Scientist: The target is Mini-ribonuclease 3 from Eubacteriales: MALTVLSEHEAGAYSPNVLAFYGDCVYELLVRREVVLRGNTNAGRLHDLAVEQVRASYQSKAVDVIEPMLTERETDILRRGRNAGGISVPKSAKPSEYRRATALETLFGYLSLSGQEERIEMLFSAICEALPV

The starting nanobody, numbered sequentially along its chain, is: QLQLVESGGGLVQPGGSLRLSCAASGFTFSSYLMAWVRQPHGKGLEYIATILTDGSKKDYSDSVKGRFTISRDNAKNTLYLQMNSLKPEDTAMYYCARLPGPNGPGANYKGQGTQVTVSS

The predicted pose of the binder on its target:
Amino acid sequence: MALTVLSEHEAGAYSPNVLAFYGDCVYELLVRREVVLRGNTNAGRLHDLAVEQVRASYQSKAVDVIEPMLTERETDILRRGRNAGGISVPKSAKPSEYRRATALETLFGYLSLSGQEERIEMLFSAICEALPV
Amino acid sequence: QLQLVESGGGLVQPGGSLRLSCAASGFTFSSYLMAWVRQPHGKGLEYIATILTDGSKKDYSDSVKGRFTISRDNAKNTLYLQMNSLKPEDTAMYYCARLPGPNGPGANYKGQGTQVTVSS
């Protein structure tokens, strides 16, 4: 079953919080796939590796890794996600890290809705290479 | 101390080729993703290419894809950019950059740059 692909304009018209809502799932899918394909280990270890990569602190560093690689439009999408209002920061998270993690998810949500799967793969590969777990 | 030194720029005719080099020191070169960026006169920085730590995967901006090749030699701590089929719009200052790693959020390090001028 084929997923609907939006134009870049249509995808970019969604609010940053809506894009991050979807992007959270997109990013976690990539993480879980990566840890499974990494190699043979028990399910508890796979869970620990995945949790580490979806933490706000890790995702905040991931923004630093990919930011130099972004197009002007991608940079704008990231900025909108970082600056979005109405974000409830968990007590256990630093506000700046949480905003940056949300920005990362906003970008991945945008790229996925606009069908940019090769771009997603490249950016995610760069993150994993720069920040091994 | 961390240093990135670009070289190999110059004046070249359209359709010509140049090979840029970036000598790295003061850090474990093989542990970092590296990139090339450029700055045309009076404009902002433009992403050109990125290469993974072992050279296994490379990414290029659409403006250079098919014409430029990024590579690295980890034994020599050197990053390269082979530029073919050069166009006047490739005229810019070219910078070697180290992408952030696990211990270094924040500042992206780049060198002093090397000028590439493509003129008929």
């Amino acid at each position: 079953m084929a997923l609907t692909v939006l134009s870049e304009h249509e995808a970019g018209a969604y609010s940053p919080n809506v894009l991050a809502f979807y992007g959270d799932c997109v990013y976690e899918l990539l993480v879980r796939r990566e840890v499974v394909l990494r190699g043979n280990t028990n399910a508890g270890r796979l869970h620990d590796l995945a949790v580490e990569q979806v933490r706000a602190s890790y995702q905040s560093k991931a923004v630093d890794v990919i930011e130099p690689m972004l197009t002007e439009r991608e940079t704008d999408i990231l900025r909108r996600g970082r600056n979005a209002g109405g974000i409830s920061v968990p007590k256990s998270a630093k506000p700046s890290e949480y905003r940056r993690a949300t920005a990362l998810e906003t970008l991945f949500g945008y790229l996925s809705l606009s069908g940019q799967e090769e771009r997603i793969e490249m950016l995610f590969s760069a993150i994993c290479e720069a920040l091994p777990v | 101390q961390l240093q990135l030194v670009e070289s190999g720029g110059g004046l070249v005719q359209p359709g010509g080729s140049l090979r840029l080099s970036c000598a790295a020191s003061g850090f474990t070169f093989s542990s970092y993703l590296m990139a090339w960026v450029r700055q045309p006169h009076g404009k902002g920085l433009e992403y050109i290419a990125t290469i993974l730590t072992d050279g296994s995967k490379k990414d290029y901006s659409d403006s250079v894809k098919g014409r430029f090749t990024i590579s690295r030699d980890n034994a020599k701590n050197t990053l390269y950019l082979q530029m073919n089929s050069l166009k006047p719009e490739d005229t810019a200052m070219y910078y070697c950059a180290r992408l952030p790693g696990p211990n270094g959020p924040g500042a992206n390090y780049k060198g002093q740059g090397t000028q590439v001028t493509v003129s008929s």

Colleague: Every structure and binding change here is a computed prediction, with nothing measured in the lab.

Scientist: Does binding get worse or better with P to K at position 102?

Colleague: Most likely neither, by the prediction. The binder's P102 makes a backbone hydrogen bond to target K61. Lysine instead pairs backbone to backbone with target A130, rests against L131 and hydrogen-bonds to the backbone of P132. Meanwhile, binder K57 loses its salt bridge to target E121 and its packing against M122. Gains and losses may cancel, and the starting design remains the incumbent, our best so far.

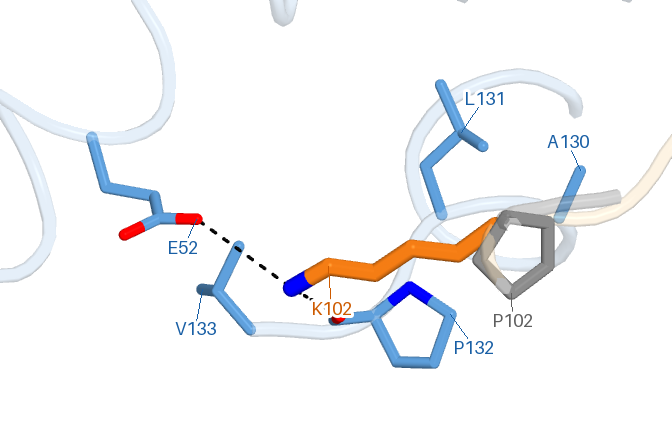
P to K at position 102, with the old side chain gray, the new one orange, and target residues including A130, L131 and P132 blue. Each close-up shows one of several predicted models, with close polar atoms joined by dashes; a bond that most other predictions lack is treated as absent in the text.

Scientist: Assume N to T at position 108 is introduced. Is binding predicted to drop?

Colleague: No, it's predicted to rise. Either residue only grazes target P68, and binder K57 loses its salt bridge to target E121, so the contacts don't explain the gain. This mutant becomes the incumbent, and T108 carries forward.

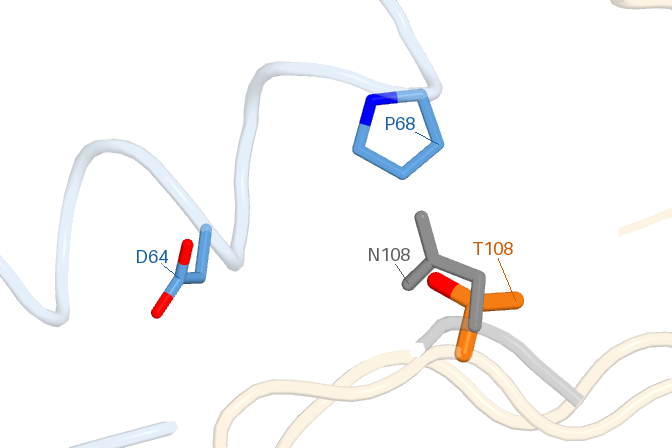
N to T at position 108, near target D64 and P68.

Scientist: Does K to L at position 58 improve affinity?

Colleague: No, predicted affinity is about steady. Lysine and leucine both just brush target M122, which suggests that the charge here matters little to the interface. The incumbent keeps K58.

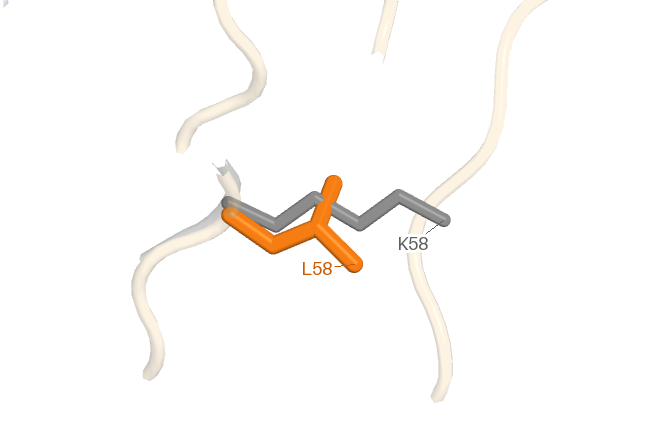
K to L at position 58, with no target residue close enough to show.

Scientist: Choose one label for D to E at position 59: beneficial, detrimental or neutral.

Colleague: Detrimental in the prediction, and severely so. Binder D59 forms a salt bridge with R119 and lies against M122, both on a target helix. With glutamate, the binder can't be placed reliably. The charge is unchanged, so I infer that the extra methylene puts the carboxylate where it no longer fits. D59 stays.

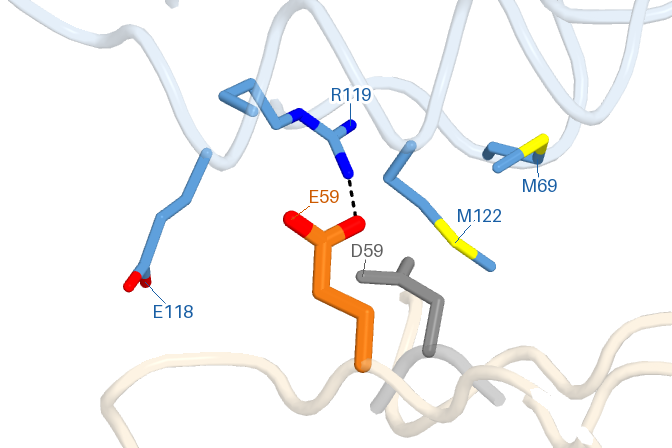
D to E at position 59, with target M69, E118, R119 and M122.

Scientist: Would D to Y at position 59 hurt the binder's grip?

Colleague: Yes, it's expected to weaken binding. Tyrosine still meets target M122, but has no charge to pair with R119. Elsewhere, the hydrogen bonds from binder T53 to target E129 and from binder K57 to target S125 disappear, as does the close approach of binder D54 to the similarly charged E129. The bulky ring may shift the neighbouring loop. The edit is dropped.

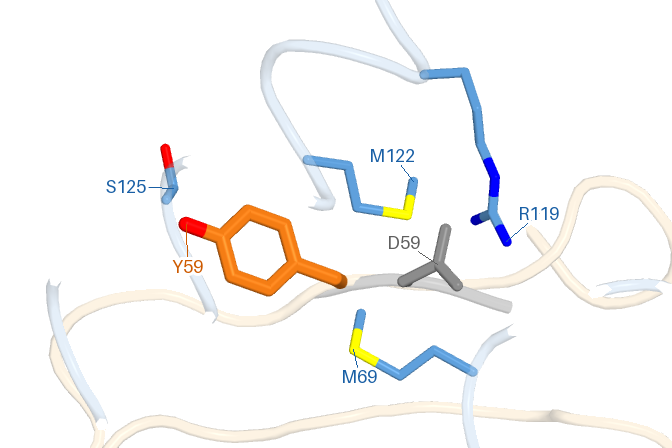
D to Y at position 59, with target M69, R119, M122 and S125.

Scientist: Is binding worse or better with K to F at position 57?

Colleague: Much worse, according to the prediction. In the incumbent, K57 lies along target M122 and hydrogen-bonds to S125. Lysine suits both jobs, having a flexible hydrocarbon stem and a polar tip. Phenylalanine's rigid ring has no such tip, which may be why this mutant has no convincing bound arrangement. K57 is kept.

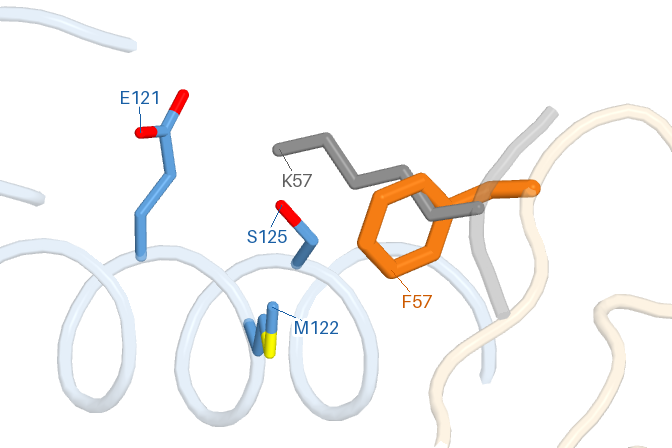
K to F at position 57, beside target E121, M122 and S125.

Scientist: Suppose we have T to E at position 50. Is binding predicted to fall?

Colleague: Yes, it's predicted to fall steeply. The binder's small T50 sits against target M69. The mutant's placement is too uncertain to read contacts from, but a longer, charged side chain would plausibly be costly to bury against methionine. The incumbent stands.

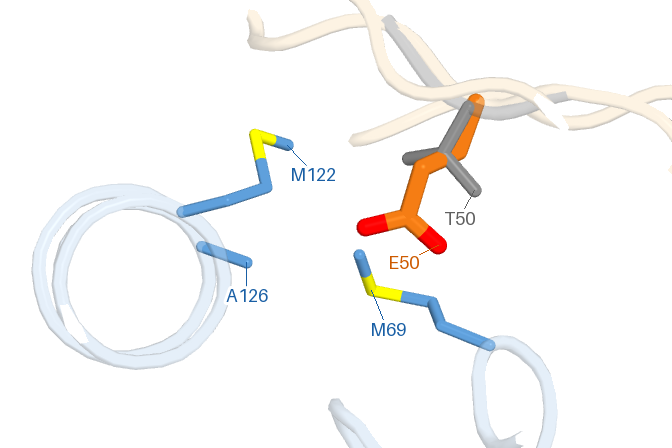
T to E at position 50, overlaid on the earlier design's pose, with target M69, M122 and A126.

Scientist: Does affinity improve with P to D at position 100?

Colleague: No, computed affinity drops sharply. P100, in the binder's CDR3 loop, rests on D64 and V65 of a target helix, and the mutant has no dependable pose. Aspartate would bring a negative charge toward target D64 and remove the ring that restrains the loop's backbone. Either could contribute. Proline stays.

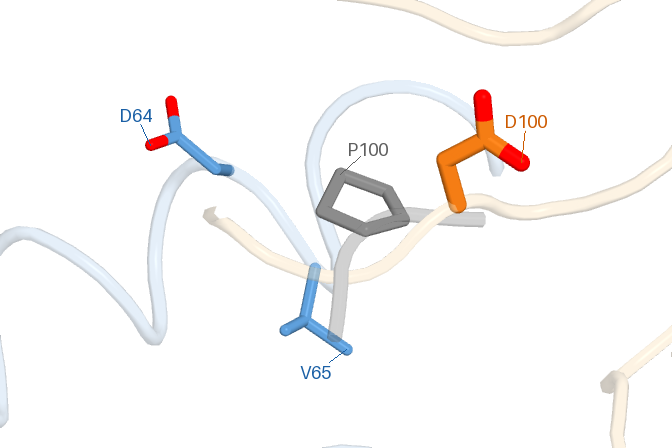
P to D at position 100, beside target D64 and V65.

Scientist: Is G to E at position 101 beneficial, detrimental or neutral?

Colleague: Strongly detrimental, as modelled. Binder G101 makes only glancing contact with target A130 and L131, yet with glutamate it's unclear how the binder would sit at all. There may be no room for a side chain, or the loop may need backbone angles that favor glycine. The edit isn't kept.

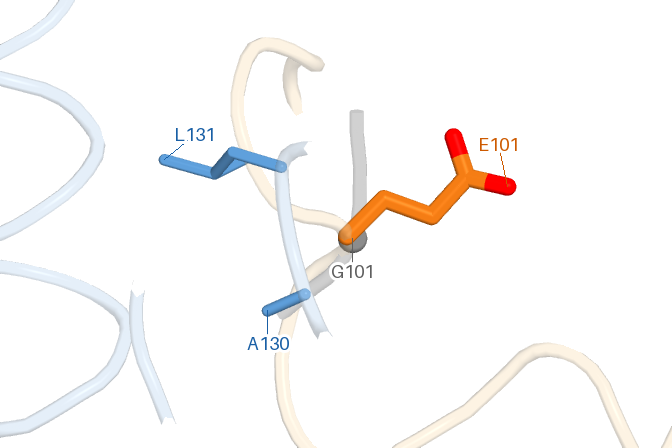
G to E at position 101, overlaid on the earlier design's pose, with target A130 and L131.

Scientist: Would K to F at position 58 loosen the binder's hold?

Colleague: Yes, predicted binding weakens. Phenylalanine hardly reaches target M122, just like lysine, but binder L99 loses its contact with target M69. Since leucine is tolerated here, the lost charge is an unlikely cause. The larger ring may act indirectly, though the local contacts don't show how. K58 remains.

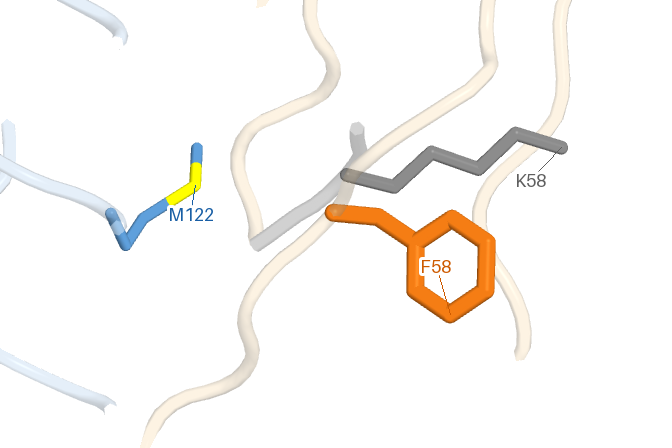
K to F at position 58, near target M122.

Scientist: Does D to R at position 59 make binding worse or better?

Colleague: Far worse, the prediction says. Where aspartate pairs with target R119 and touches M122, arginine would set a long, positive side chain beside another, and no trustworthy pose emerges. Together with the glutamate and tyrosine mutants, this suggests that both short reach and negative charge matter. The incumbent keeps D59.

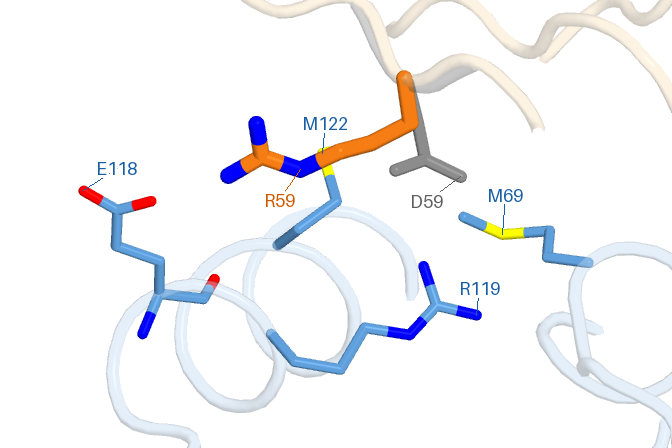
D to R at position 59, overlaid on the earlier design's pose, with target M69, E118, R119 and M122.

Scientist: Assume L to M at position 33. Is binding expected to drop?

Colleague: Yes, a drop is predicted. Binder L33 nestles against target A126, E129 and A130. Methionine keeps A126 and E129 but misses A130, and binder P100 comes away from target D64. Both side chains are hydrophobic, so leucine's branched shape probably fits this helix better. L33 stays.

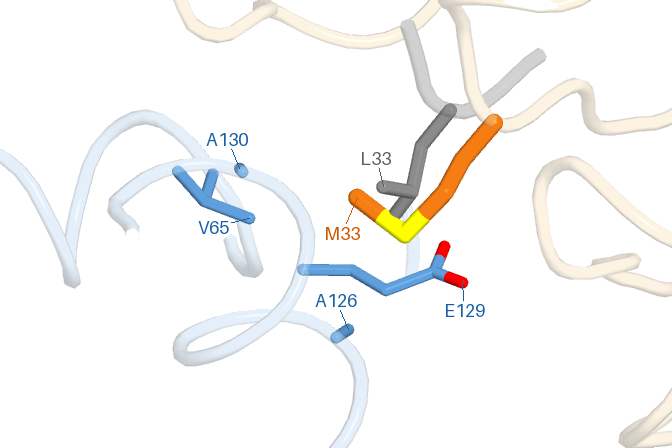
L to M at position 33, with target V65, A126, E129 and A130.

Scientist: Does G to A at position 106 raise affinity?

Colleague: No, modelled affinity stays about level. Binder G106 only skims target D64, and alanine makes no consistent target contact. The added methyl seems to be tolerated without contributing, so the incumbent is unchanged.

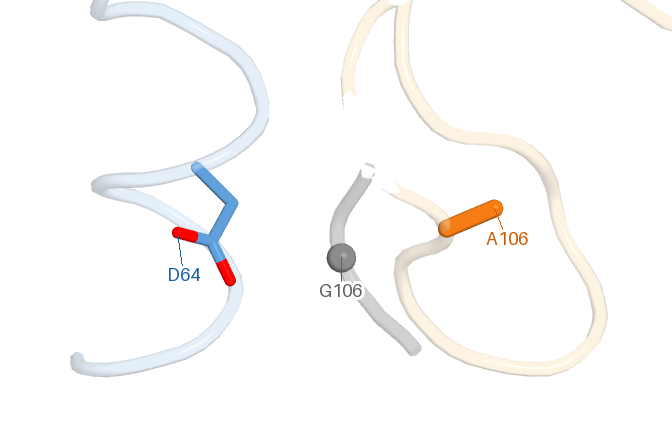
G to A at position 106, near target D64.

Scientist: Which label fits K to E at position 57: beneficial, detrimental or neutral?

Colleague: Detrimental, by a wide predicted margin. Lysine's contacts with target M122 and S125 give way to a complex with no reliable geometry. Glutamate could be repelled by nearby target E121, but uncharged phenylalanine also fares very badly. The shared problem may be losing lysine's long stem and hydrogen-bond donor. The edit is discarded.

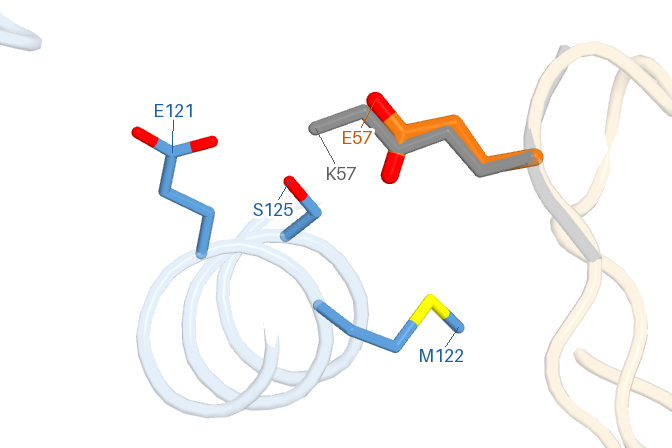
K to E at position 57, overlaid on the earlier design's pose, with target E121, M122 and S125.

Scientist: Would P to K at position 102 hurt the grip with T108 now present?

Colleague: No, it's predicted to improve it. In this incumbent, P102 merely brushes target A130 and L131. Lysine gains a backbone-to-backbone hydrogen bond with A130 at the helix end, then lies against P132 in the target's following loop and hydrogen-bonds to its backbone. In the starting design, the same edit gives up bonds to target K61 and E121. The incumbent already lacks those, so there may be less to lose. This mutant takes over, carrying K102 and T108.

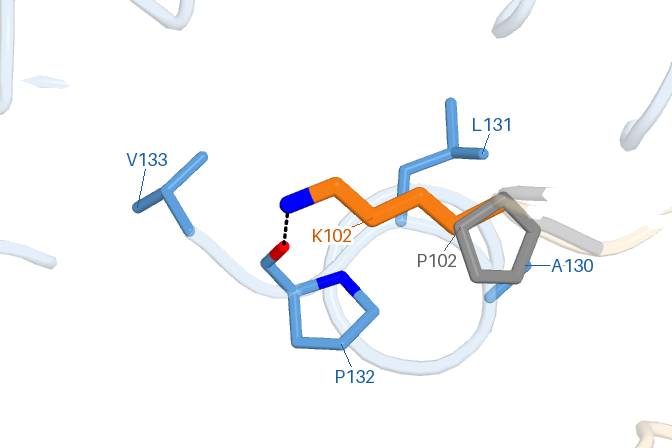
P to K at position 102, with target A130, L131, P132 and V133.

Scientist: Does binding get worse or better with T to L at position 53?

Colleague: Much better, as predicted. Binder T53 hydrogen-bonds to target E129. Leucine bonds to E129 through its backbone and also packs against it. Binder L33 loses its contact with E129, but the binder's negative D54 no longer sits close to that glutamate. Added packing and less repulsion are plausible reasons for the gain. L53 joins K102 and T108 in the new incumbent.

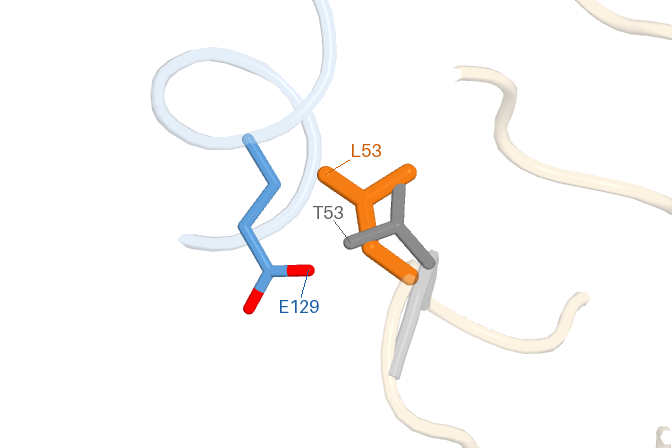
T to L at position 53, beside target E129.

Scientist: Suppose P to K at position 100 is introduced. Is binding predicted to drop?

Colleague: Yes, it's predicted to drop a long way. Lysine keeps proline's contact with target V65 and reaches L131, but leaves D64, and binder D59 loses its packing against target M69. Since both charges fare very badly here, proline's compact, rigid ring is probably what counts. P100 stays.

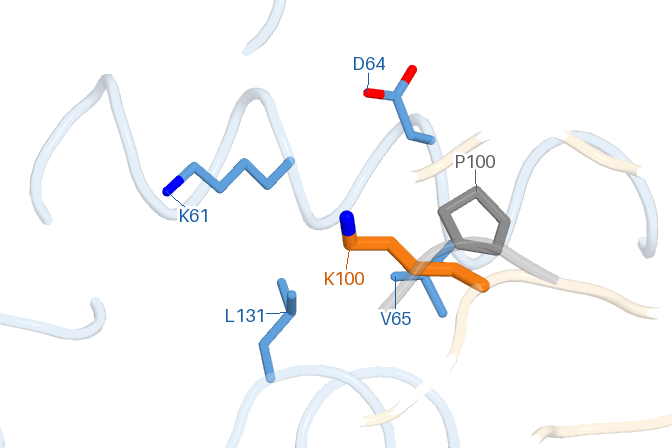
P to K at position 100, with target K61, D64, V65 and L131.

Scientist: Which design is best overall?

Colleague: The one with T to L at position 53, P to K at position 102 and N to T at position 108. It's predicted to bind far better than the start, with a confidently modelled interface. Its sequence is: QLQLVESGGGLVQPGGSLRLSCAASGFTFSSYLMAWVRQPHGKGLEYIATILLDGSKKDYSDSVKGRFTISRDNAKNTLYLQMNSLKPEDTAMYYCARLPGKNGPGATYKGQGTQVTVSS

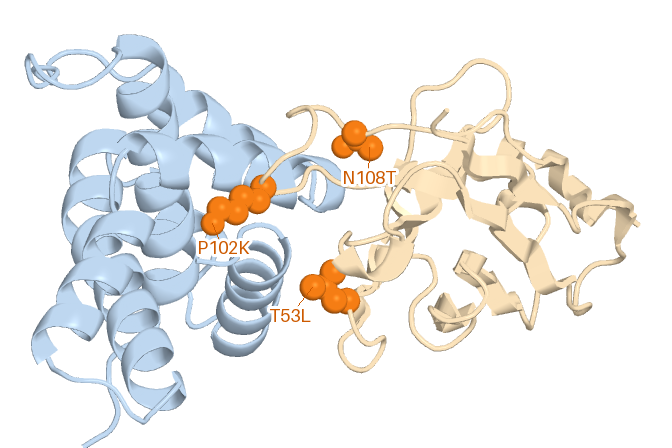
The whole final complex, with the target pale blue, the binder pale orange and the side chains that differ from the start as orange spheres.

Scientist: What does this target want from a binder?

Colleague: The predictions favor close packing on its helices, supported by well-placed polar groups. Binder leucines 33, 52 and 53 together cover target S125, A126, E129 and A130. Binder K57 hydrogen-bonds to target S125, and the short, acidic D59 pairs with target R119. Binder Y47, T50 and L99 offer uncharged surfaces to target P68 and M69, while the rigid P100 fits target D64 and V65. Lysine at 102 engages target A130 and P132, but helps only in the design with T108, whose own benefit is unexplained.

They disfavor a longer, aromatic or positive residue at 59, phenylalanine or glutamate at 57, glutamate at 50 or 101, and either charge at 100. Methionine at 33 and phenylalanine at 58 also cost predicted binding, whereas leucine at 58 and alanine at 106 change little. Keeping the binder's acidic groups away from target E129 probably helps too.